Scientist: The target is glycerate kinase, or possibly one domain of it: MFDDVMKKIADFLENTPKDIYEFSIWLEDTLVDDYDAMAAEQPRATYLLGQEVPDICASAEPGMKAEEVAEFKRQLKVEYDKALLFVV

The starting nanobody, numbered sequentially along its chain, is: QVQLVESGGGLVQPGGSLRLSCAASGFTFSIAHMYWVRQAPGKGPEWLSHMRSRTGRIKYTDSVKGRFTISRDNAKNTLYLQMNSLKPDDTAVYYCVAYDTRGDPAYYWGQGTQVTVSS

Backbone model:
């Protein structure tokens, strides 16, 4: 569970679709619905993702401008990199 | 089967108020992302507001900010749109829309309810 989620985040950061809205919905839902399964694998890394990433995702709207997409990606990258530091 | 049934539309004078309801069935309402969309005759759809199911975060398009309020009651499987300070430009068919990522991701649309703002 945790590894699959991190892989999907990494793939998104590398190959970002033009419209990020549906990815933002999926990631928010996953971090809430699957939190316990992820935390069972990686307690601290999952906790760190859960602090900021749902709100980052919830800020996304359909048809965001390129600069808004870039800022979304920057914030997500920060939280992704933080979580990776605490993988056990 | 997914059903969304809007109600509460009608004729109202400029400056007036209306409250739309959307009764939902056939899916887990509490986990669905919910939207209000309107379409005026001969125009494309305008996505007015959405409410994210998990965070509860709400967004409005600029044309309705401060006048319209989206809310949901998960116990009643009902979405609401409170519309205040109505203008003739708000005349449209209003649709309730749901998006659920957990099964087969798709947007589900209601049949719409007519709102007419006229003197």
């Amino acid at each position: 569970m945790f590894d699959d989620v991190m892989k999907k985040i990494a793939d998104f950061l590398e190959n970002t679709p033009k419209d990020i809205y549906e990815f933002s919905i999926w990631l928010e839902d996953t971090l809430v619905d699957d939190y316990d399964a992820m935390a069972a694998e990686q307690p601290r890394a999952t906790y760190l993702l859960g602090q900021e990433v749902p709100d980052i995702c919830a800020s996304a709207e359909p048809g965001m401008k390129a600069e808004e997409v870039a800022e979304f990606k920057r914030q997500l990258k920060v939280e992704y990199d933080k979580a990776l530091l605490f993988v056990v | 089967q997914v059903q969304l049934v809007e109600s509460g539309g009608g004729l109202v004078q400029p400056g007036g108020s209306l409250r739309l309801s959307c009764a939902a069935s056939g899916f887990t309402f509490s986990i669905a992302h919910m939207y209000w969309v309107r379409q005026a005759p001969g125009k494309g759809p305008e996505w007015l507001s959405h409410m994210r199911s998990r965070t509860g975060r709400i967004k409005y398009t600029d044309s309705v900010k401060g006048r319209f309020t989206i809310s949901r009651d998960n116990a009643k499987n009902t979405l609401y749109l409170q519309m205040n300070s109505l203008k003739p430009d708000d005349t449209a068919v209003y649709y309730c829309v749901a998006y659920d990522t957990r099964g087969d991701p798709a947007y589900y649309w209601g049949q719409g309810t007519q709102v007419t703002v006229s003197s």

Colleague: All structures and effects on binding here are computed by a model, and none is measured.

Scientist: The first candidate combines R57K in the binder's CDR2 with R102L in CDR3. How does it fare?

Colleague: It is predicted to impair binding. In the starting design, R57 rests against the target's A58 and S59, while R102 forms salt bridges with its D33 and D34. Leucine cannot pair with those aspartates, a plausible cost, but the candidate has no reliable placement on the target, and neither mutation is isolated.

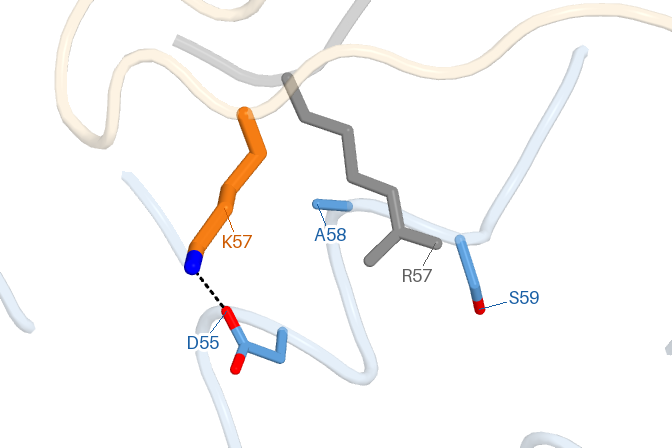
R57K near the target's D55, A58 and S59, with the old side chain in gray, the new one in orange and target residues in blue. Dashes in these pictures mark polar contacts in a single prediction; the discussion ignores those that don't recur across predictions.

Scientist: What about Y107W alone, in CDR3?

Colleague: That comes out behind the starting design in the prediction. The tyrosine only grazes the target's Y21 and E22. Tryptophan offers a larger ring, but the model finds no convincing complex, so contacts don't explain the setback.

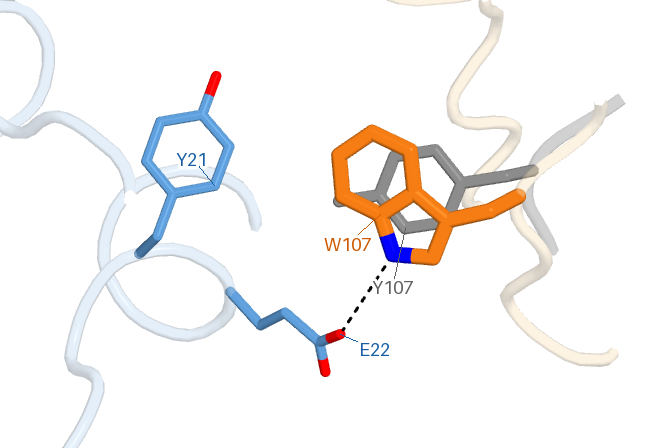
Y107W beside the target's Y21 and E22.

Scientist: And H33R in CDR1, together with K59R in CDR2?

Colleague: The modelled interface deteriorates sharply. The binder's H33 touches the target's I25 and D29 and hydrogen-bonds to the aspartate; its K59 lies against the target's S59 and forms a salt bridge with E61. Arginines might seem suited to these acidic partners, yet the binding mode becomes uncertain. Complementary charge is evidently not enough.

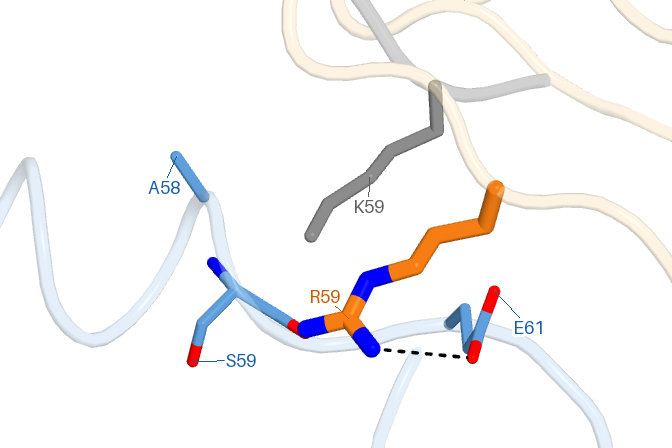
K59R with the target's A58, S59 and E61.

Scientist: What happens with R52S and T55R, both in CDR2?

Colleague: They come out far behind in the prediction. R52 forms a salt bridge with the target's E28, hydrogen-bonds to S24 and the backbone of C57, and touches I25 and A58. The binder's T55 also hydrogen-bonds to E28. Serine is probably too short to replace that network, and arginine at 55 may not compensate, though there is no dependable structure to check.

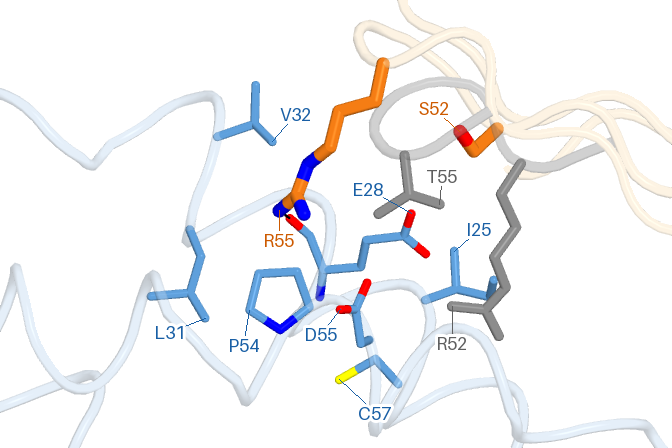
R52S and T55R among target residues including I25, E28, D55 and C57.

Scientist: Suppose CDR2 takes R54H and T55L instead?

Colleague: That pair is predicted to impair binding severely. The binder's R54 runs along the target's E28, D29 and V32, making salt bridges with D29 and D33. Histidine is shorter and mostly neutral, and leucine lacks threonine's hydroxyl for bonding to E28. Either loss could explain why the nanobody no longer docks convincingly.

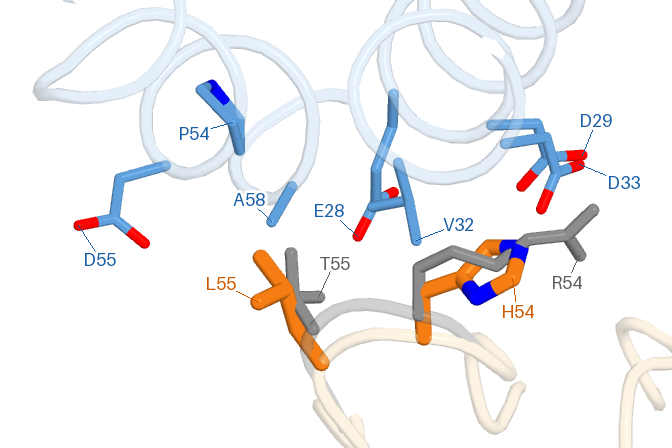
R54H and T55L near target residues including E28, D29, V32 and D33.

Scientist: How about S53N in CDR2 with R102N in CDR3?

Colleague: The prediction puts it far behind, with no trustworthy arrangement of the two proteins. The binder's S53 only brushes the target's D29, whereas R102 pairs with its D33 and D34. Asparagine, like leucine earlier, removes that positive charge, though added bulk at 53 could also contribute.

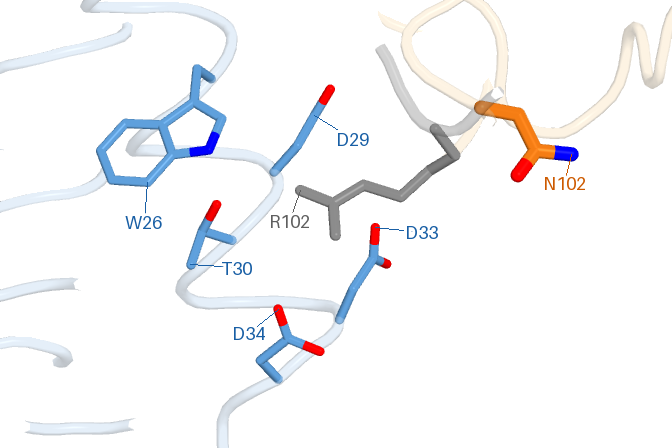
R102N with the target's W26, D29, T30, D33 and D34.

Scientist: What do R54K and K59G do?

Colleague: The modelled interface deteriorates, and the nanobody's position is left in doubt. Lysine keeps the charge at 54 but may bridge the target's D29 and D33 less well than arginine's broad tip. Glycine at 59 leaves no side chain to pair with the target's E61. Their separate costs are unknown.

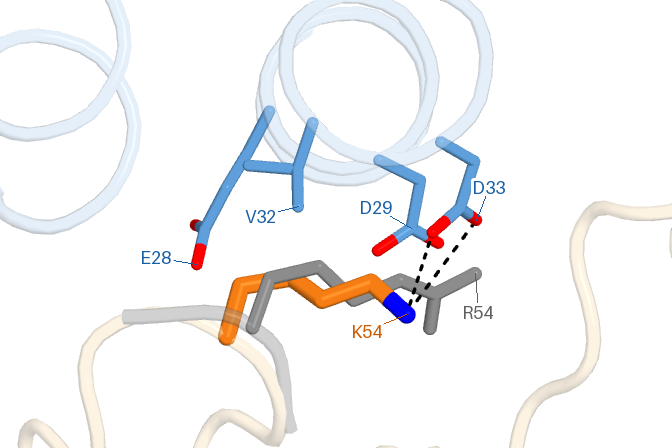
R54K beside the target's E28, D29, V32 and D33.

Scientist: Next is Y107W again, this time with Y35I in CDR1.

Colleague: This pair is predicted to improve binding, and it becomes the best design so far. The binder's Y35 gives up its packing and hydrogen bond with the target's Y21, which isoleucine scarcely reaches. Now W107 lies against Y21 and hydrogen-bonds to E22. The binder's H50 also bonds to Y21, and its framework W47 meets the target's E61 and P62, while its R57 loses contact with S59.

Since Y107W alone comes out behind, Y35I matters, by itself or in combination. Perhaps the smaller residue lets its neighbors settle around Y21.

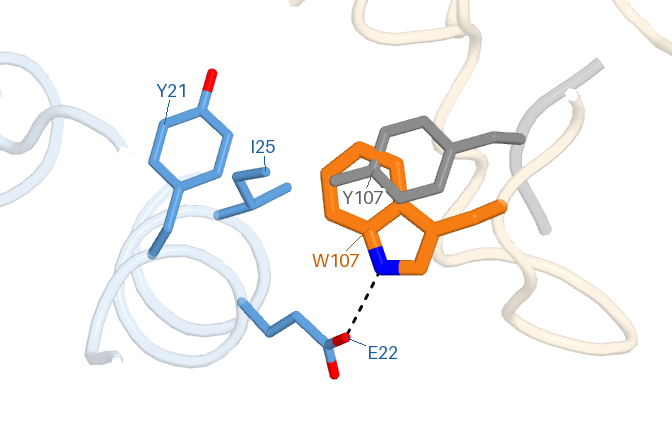
Y107W with the target's Y21, E22 and I25.

Scientist: With both carried forward, what about R54Y and K59R?

Colleague: They come out behind in the prediction, without a well-defined complex. Tyrosine cannot reproduce R54's salt bridges to the target's D29 and D33. Arginine at 59 retains the charge but might disturb the lysine's fit, which includes the target's E61 and now a hydrogen bond to the backbone of S59.

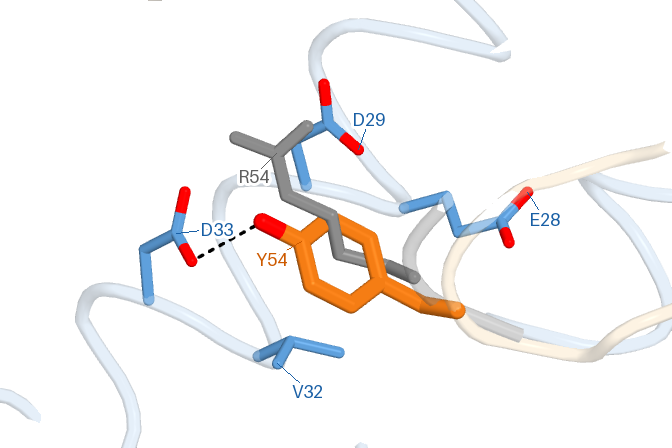
R54Y beside the target's E28, D29, V32 and D33.

Scientist: And I35L with T101N in CDR3?

Colleague: Predicted binding is essentially unchanged, so neither is kept. Leucine reaches the target's Y21 and P62, but the binder's H50 leaves Y21 for the backbone of A58, and W47 loses E61. At 101, asparagine trades threonine's hydrogen bond to the target's D29 for contact with I25 and W26. The gains and losses seem to cancel.

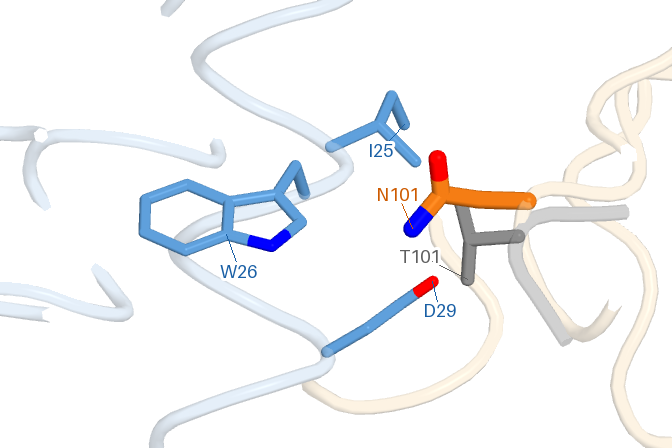
T101N with the target's I25, W26 and D29.

Scientist: What does the model make of H33N and R52F?

Colleague: Its interface deteriorates greatly, leaving no credible docking. Phenylalanine can supply neither R52's salt bridge to the target's E28 nor its hydrogen bonds to S24 and the backbones of C57 and A60. That is a likely cause, although asparagine also replaces the binder's H33 beside the target's I25 and D29.

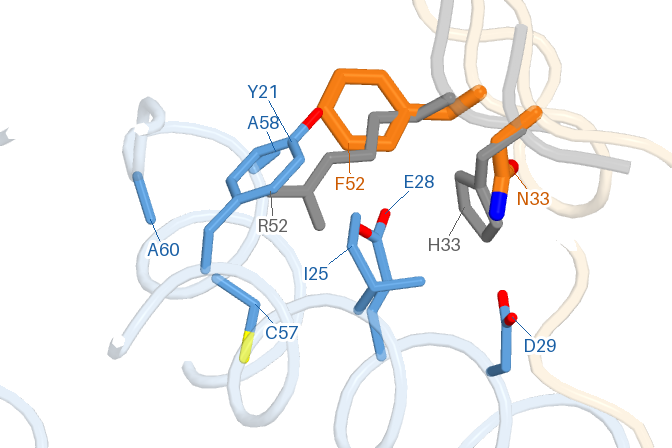
R52F and H33N among target residues including I25, E28, D29, C57 and A60.

Scientist: How does H33Y do alongside K59R?

Colleague: It falls far behind in the prediction, again with an unresolved binding mode. Tyrosine, like arginine, is larger than histidine and may crowd the target's I25 and D29. However, both candidates also carry K59R, which could disrupt the contacts with the target's S59 and E61, so crowding remains a guess.

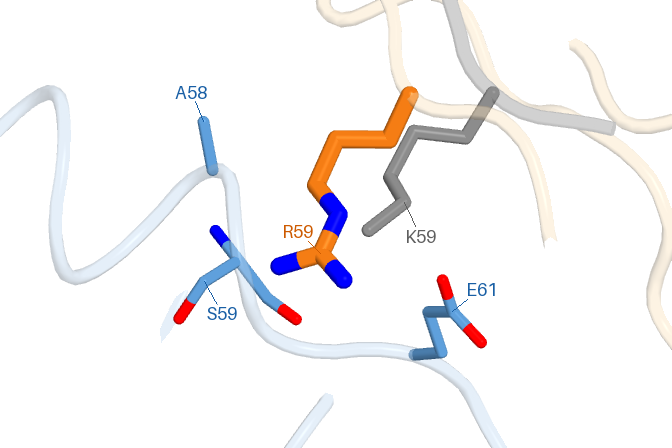
K59R near the target's A58, S59 and E61.

Scientist: What about H33V on its own?

Colleague: The modelled interface holds about level, and the mutation isn't kept. Valine maintains contact with the target's hydrophobic I25 but loses the hydrogen bond to D29, and the binder's T101 stops packing against that aspartate. The histidine's bond therefore looks dispensable.

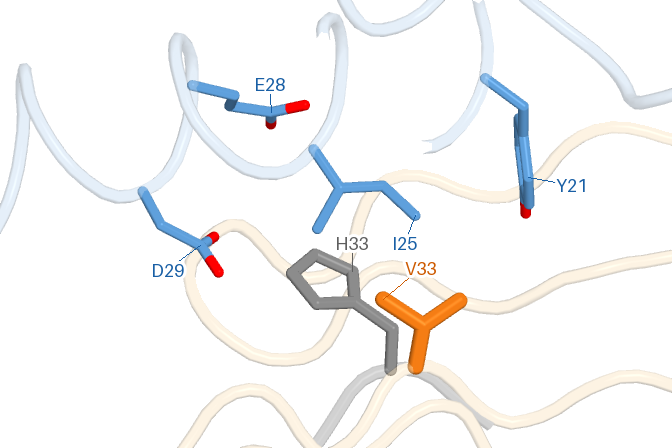
H33V with the target's Y21, I25, E28 and D29.

Scientist: And if H33V comes with T101S?

Colleague: Together they are predicted to improve binding greatly, making this the best design so far. V33 again touches the target's I25. Serine retains the hydrogen bond to D29 and also nestles against I25 and W26, while the binder's R102 gains a hydrogen bond to the target's T30.

Dropping threonine's methyl may let the loop sit closer to the helix. Asparagine at 101 also reaches I25 and W26, but without the D29 bond. As H33V alone changes little, T101S appears important, though it may need the valine.

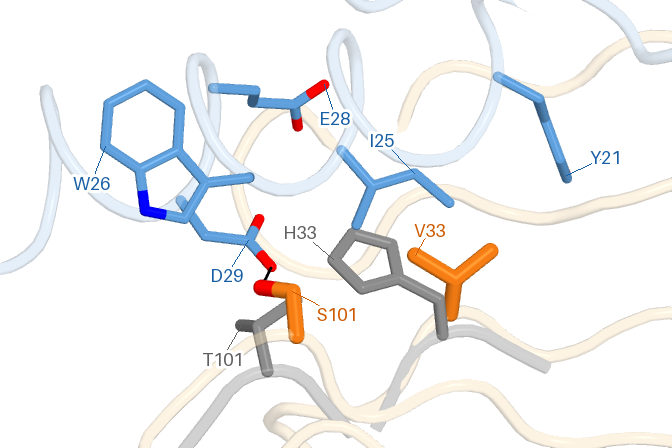
T101S and H33V near target residues including I25, W26 and D29.

Scientist: Building on those, what does T55K do?

Colleague: It comes out behind in the prediction. Lysine gains a salt bridge with the target's D55 and keeps the backbone hydrogen bond to E28, but loses threonine's side-chain bond to that glutamate. The binder's R52 also loses its packing against E28 and its bond to the backbone of the target's A60. The new charge pair apparently doesn't repay those losses.

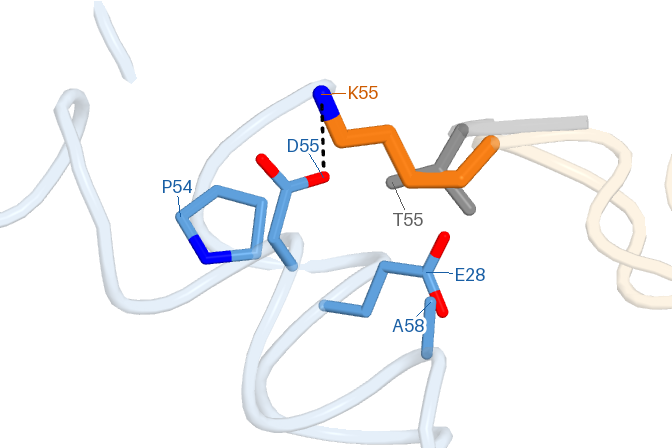
T55K with the target's E28, P54, D55 and A58.

Scientist: What about D100I in CDR3?

Colleague: The modelled interface improves, so D100I joins the best design so far. Contacts don't explain this, since neither residue consistently touches the target. Removing a negative charge may help against so acidic a surface, or isoleucine may favor a useful loop shape.

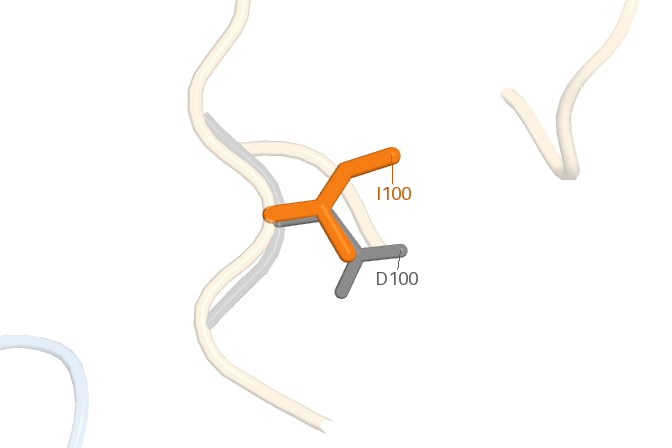
D100I, with no target residue close enough to be drawn.

Scientist: From there, how do R54K and R57Y fare?

Colleague: They are predicted to impair binding. Lysine still lies along the target's E28, D29 and V32 and pairs with D33, but the salt bridge to D29 disappears. Tyrosine at 57 touches the target's A58 just as arginine does. The missing bridge is a reasonable suspect, though R57Y also removes a positive charge.

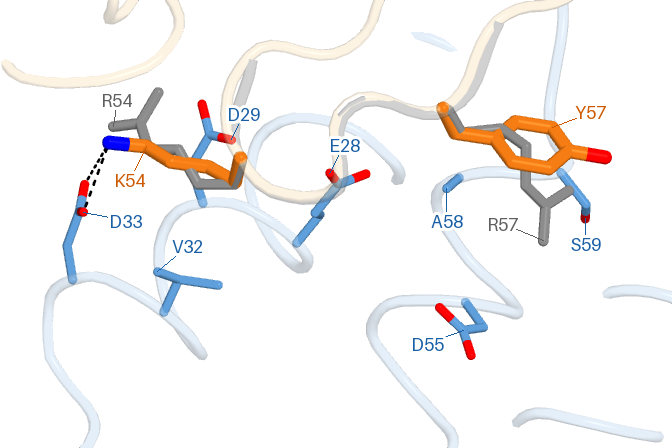
R54K and R57Y near target residues including D29, V32, D33 and A58.

Scientist: And reverting two positions, with S101T and W107Y?

Colleague: That candidate comes out behind in the prediction. Threonine keeps the target's I25 and the bond to D29 but loses W26. Tyrosine still bonds to the target's E22 but loses Y21, and the binder's R102 shifts its packing from the target's D29 to D33. Reduced contact with the two aromatic residues may be the cost, though the mutations can't be separated.

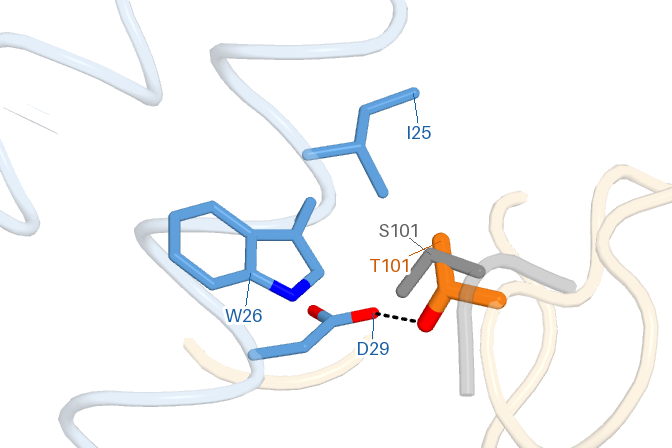
S101T with the target's I25, W26 and D29.

Scientist: Which design is best overall?

Colleague: The one carrying H33V, Y35I, D100I, T101S and Y107W, which comes out far ahead of the start with a confidently predicted interface: QVQLVESGGGLVQPGGSLRLSCAASGFTFSIAVMIWVRQAPGKGPEWLSHMRSRTGRIKYTDSVKGRFTISRDNAKNTLYLQMNSLKPDDTAVYYCVAYISRGDPAWYWGQGTQVTVSS

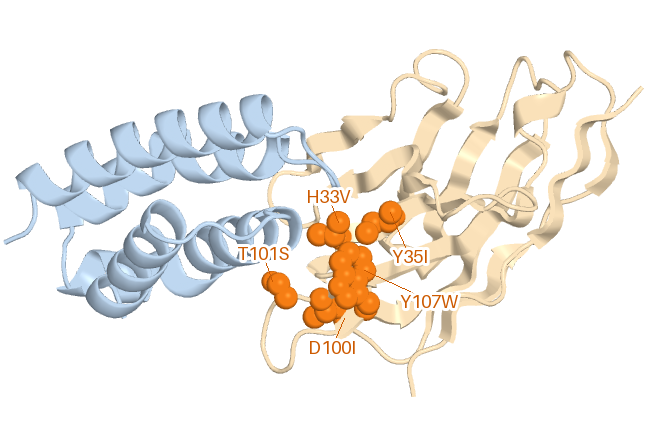
The final complex, with the target in pale blue, the binder in pale orange and side chains that differ from the start as orange spheres.

Scientist: So what does this target want from a binder?

Colleague: The predictions favor well-placed positive charges against its acidic residues: the binder's R52 at E28, R54 at D29 and D33, R102 at D33 and D34, and K59 at E61. They also favor small hydroxyl side chains, with T55 bonding to the target's E28 and S101 to D29.

Around the target's Y21, I25 and W26, close fit seems to count. The predictions favor valine at binder position 33 paired with serine at 101, and tryptophan at 107 paired with isoleucine at 35, supported by H50 and Y99. Just outside the interface, they prefer isoleucine to aspartate at 100.

They argue against replacing the charged anchors, even by swapping lysine and arginine, and against enlarging position 33, although that evidence comes from paired mutations. They also disfavor trading T55's hydroxyl for an extra salt bridge.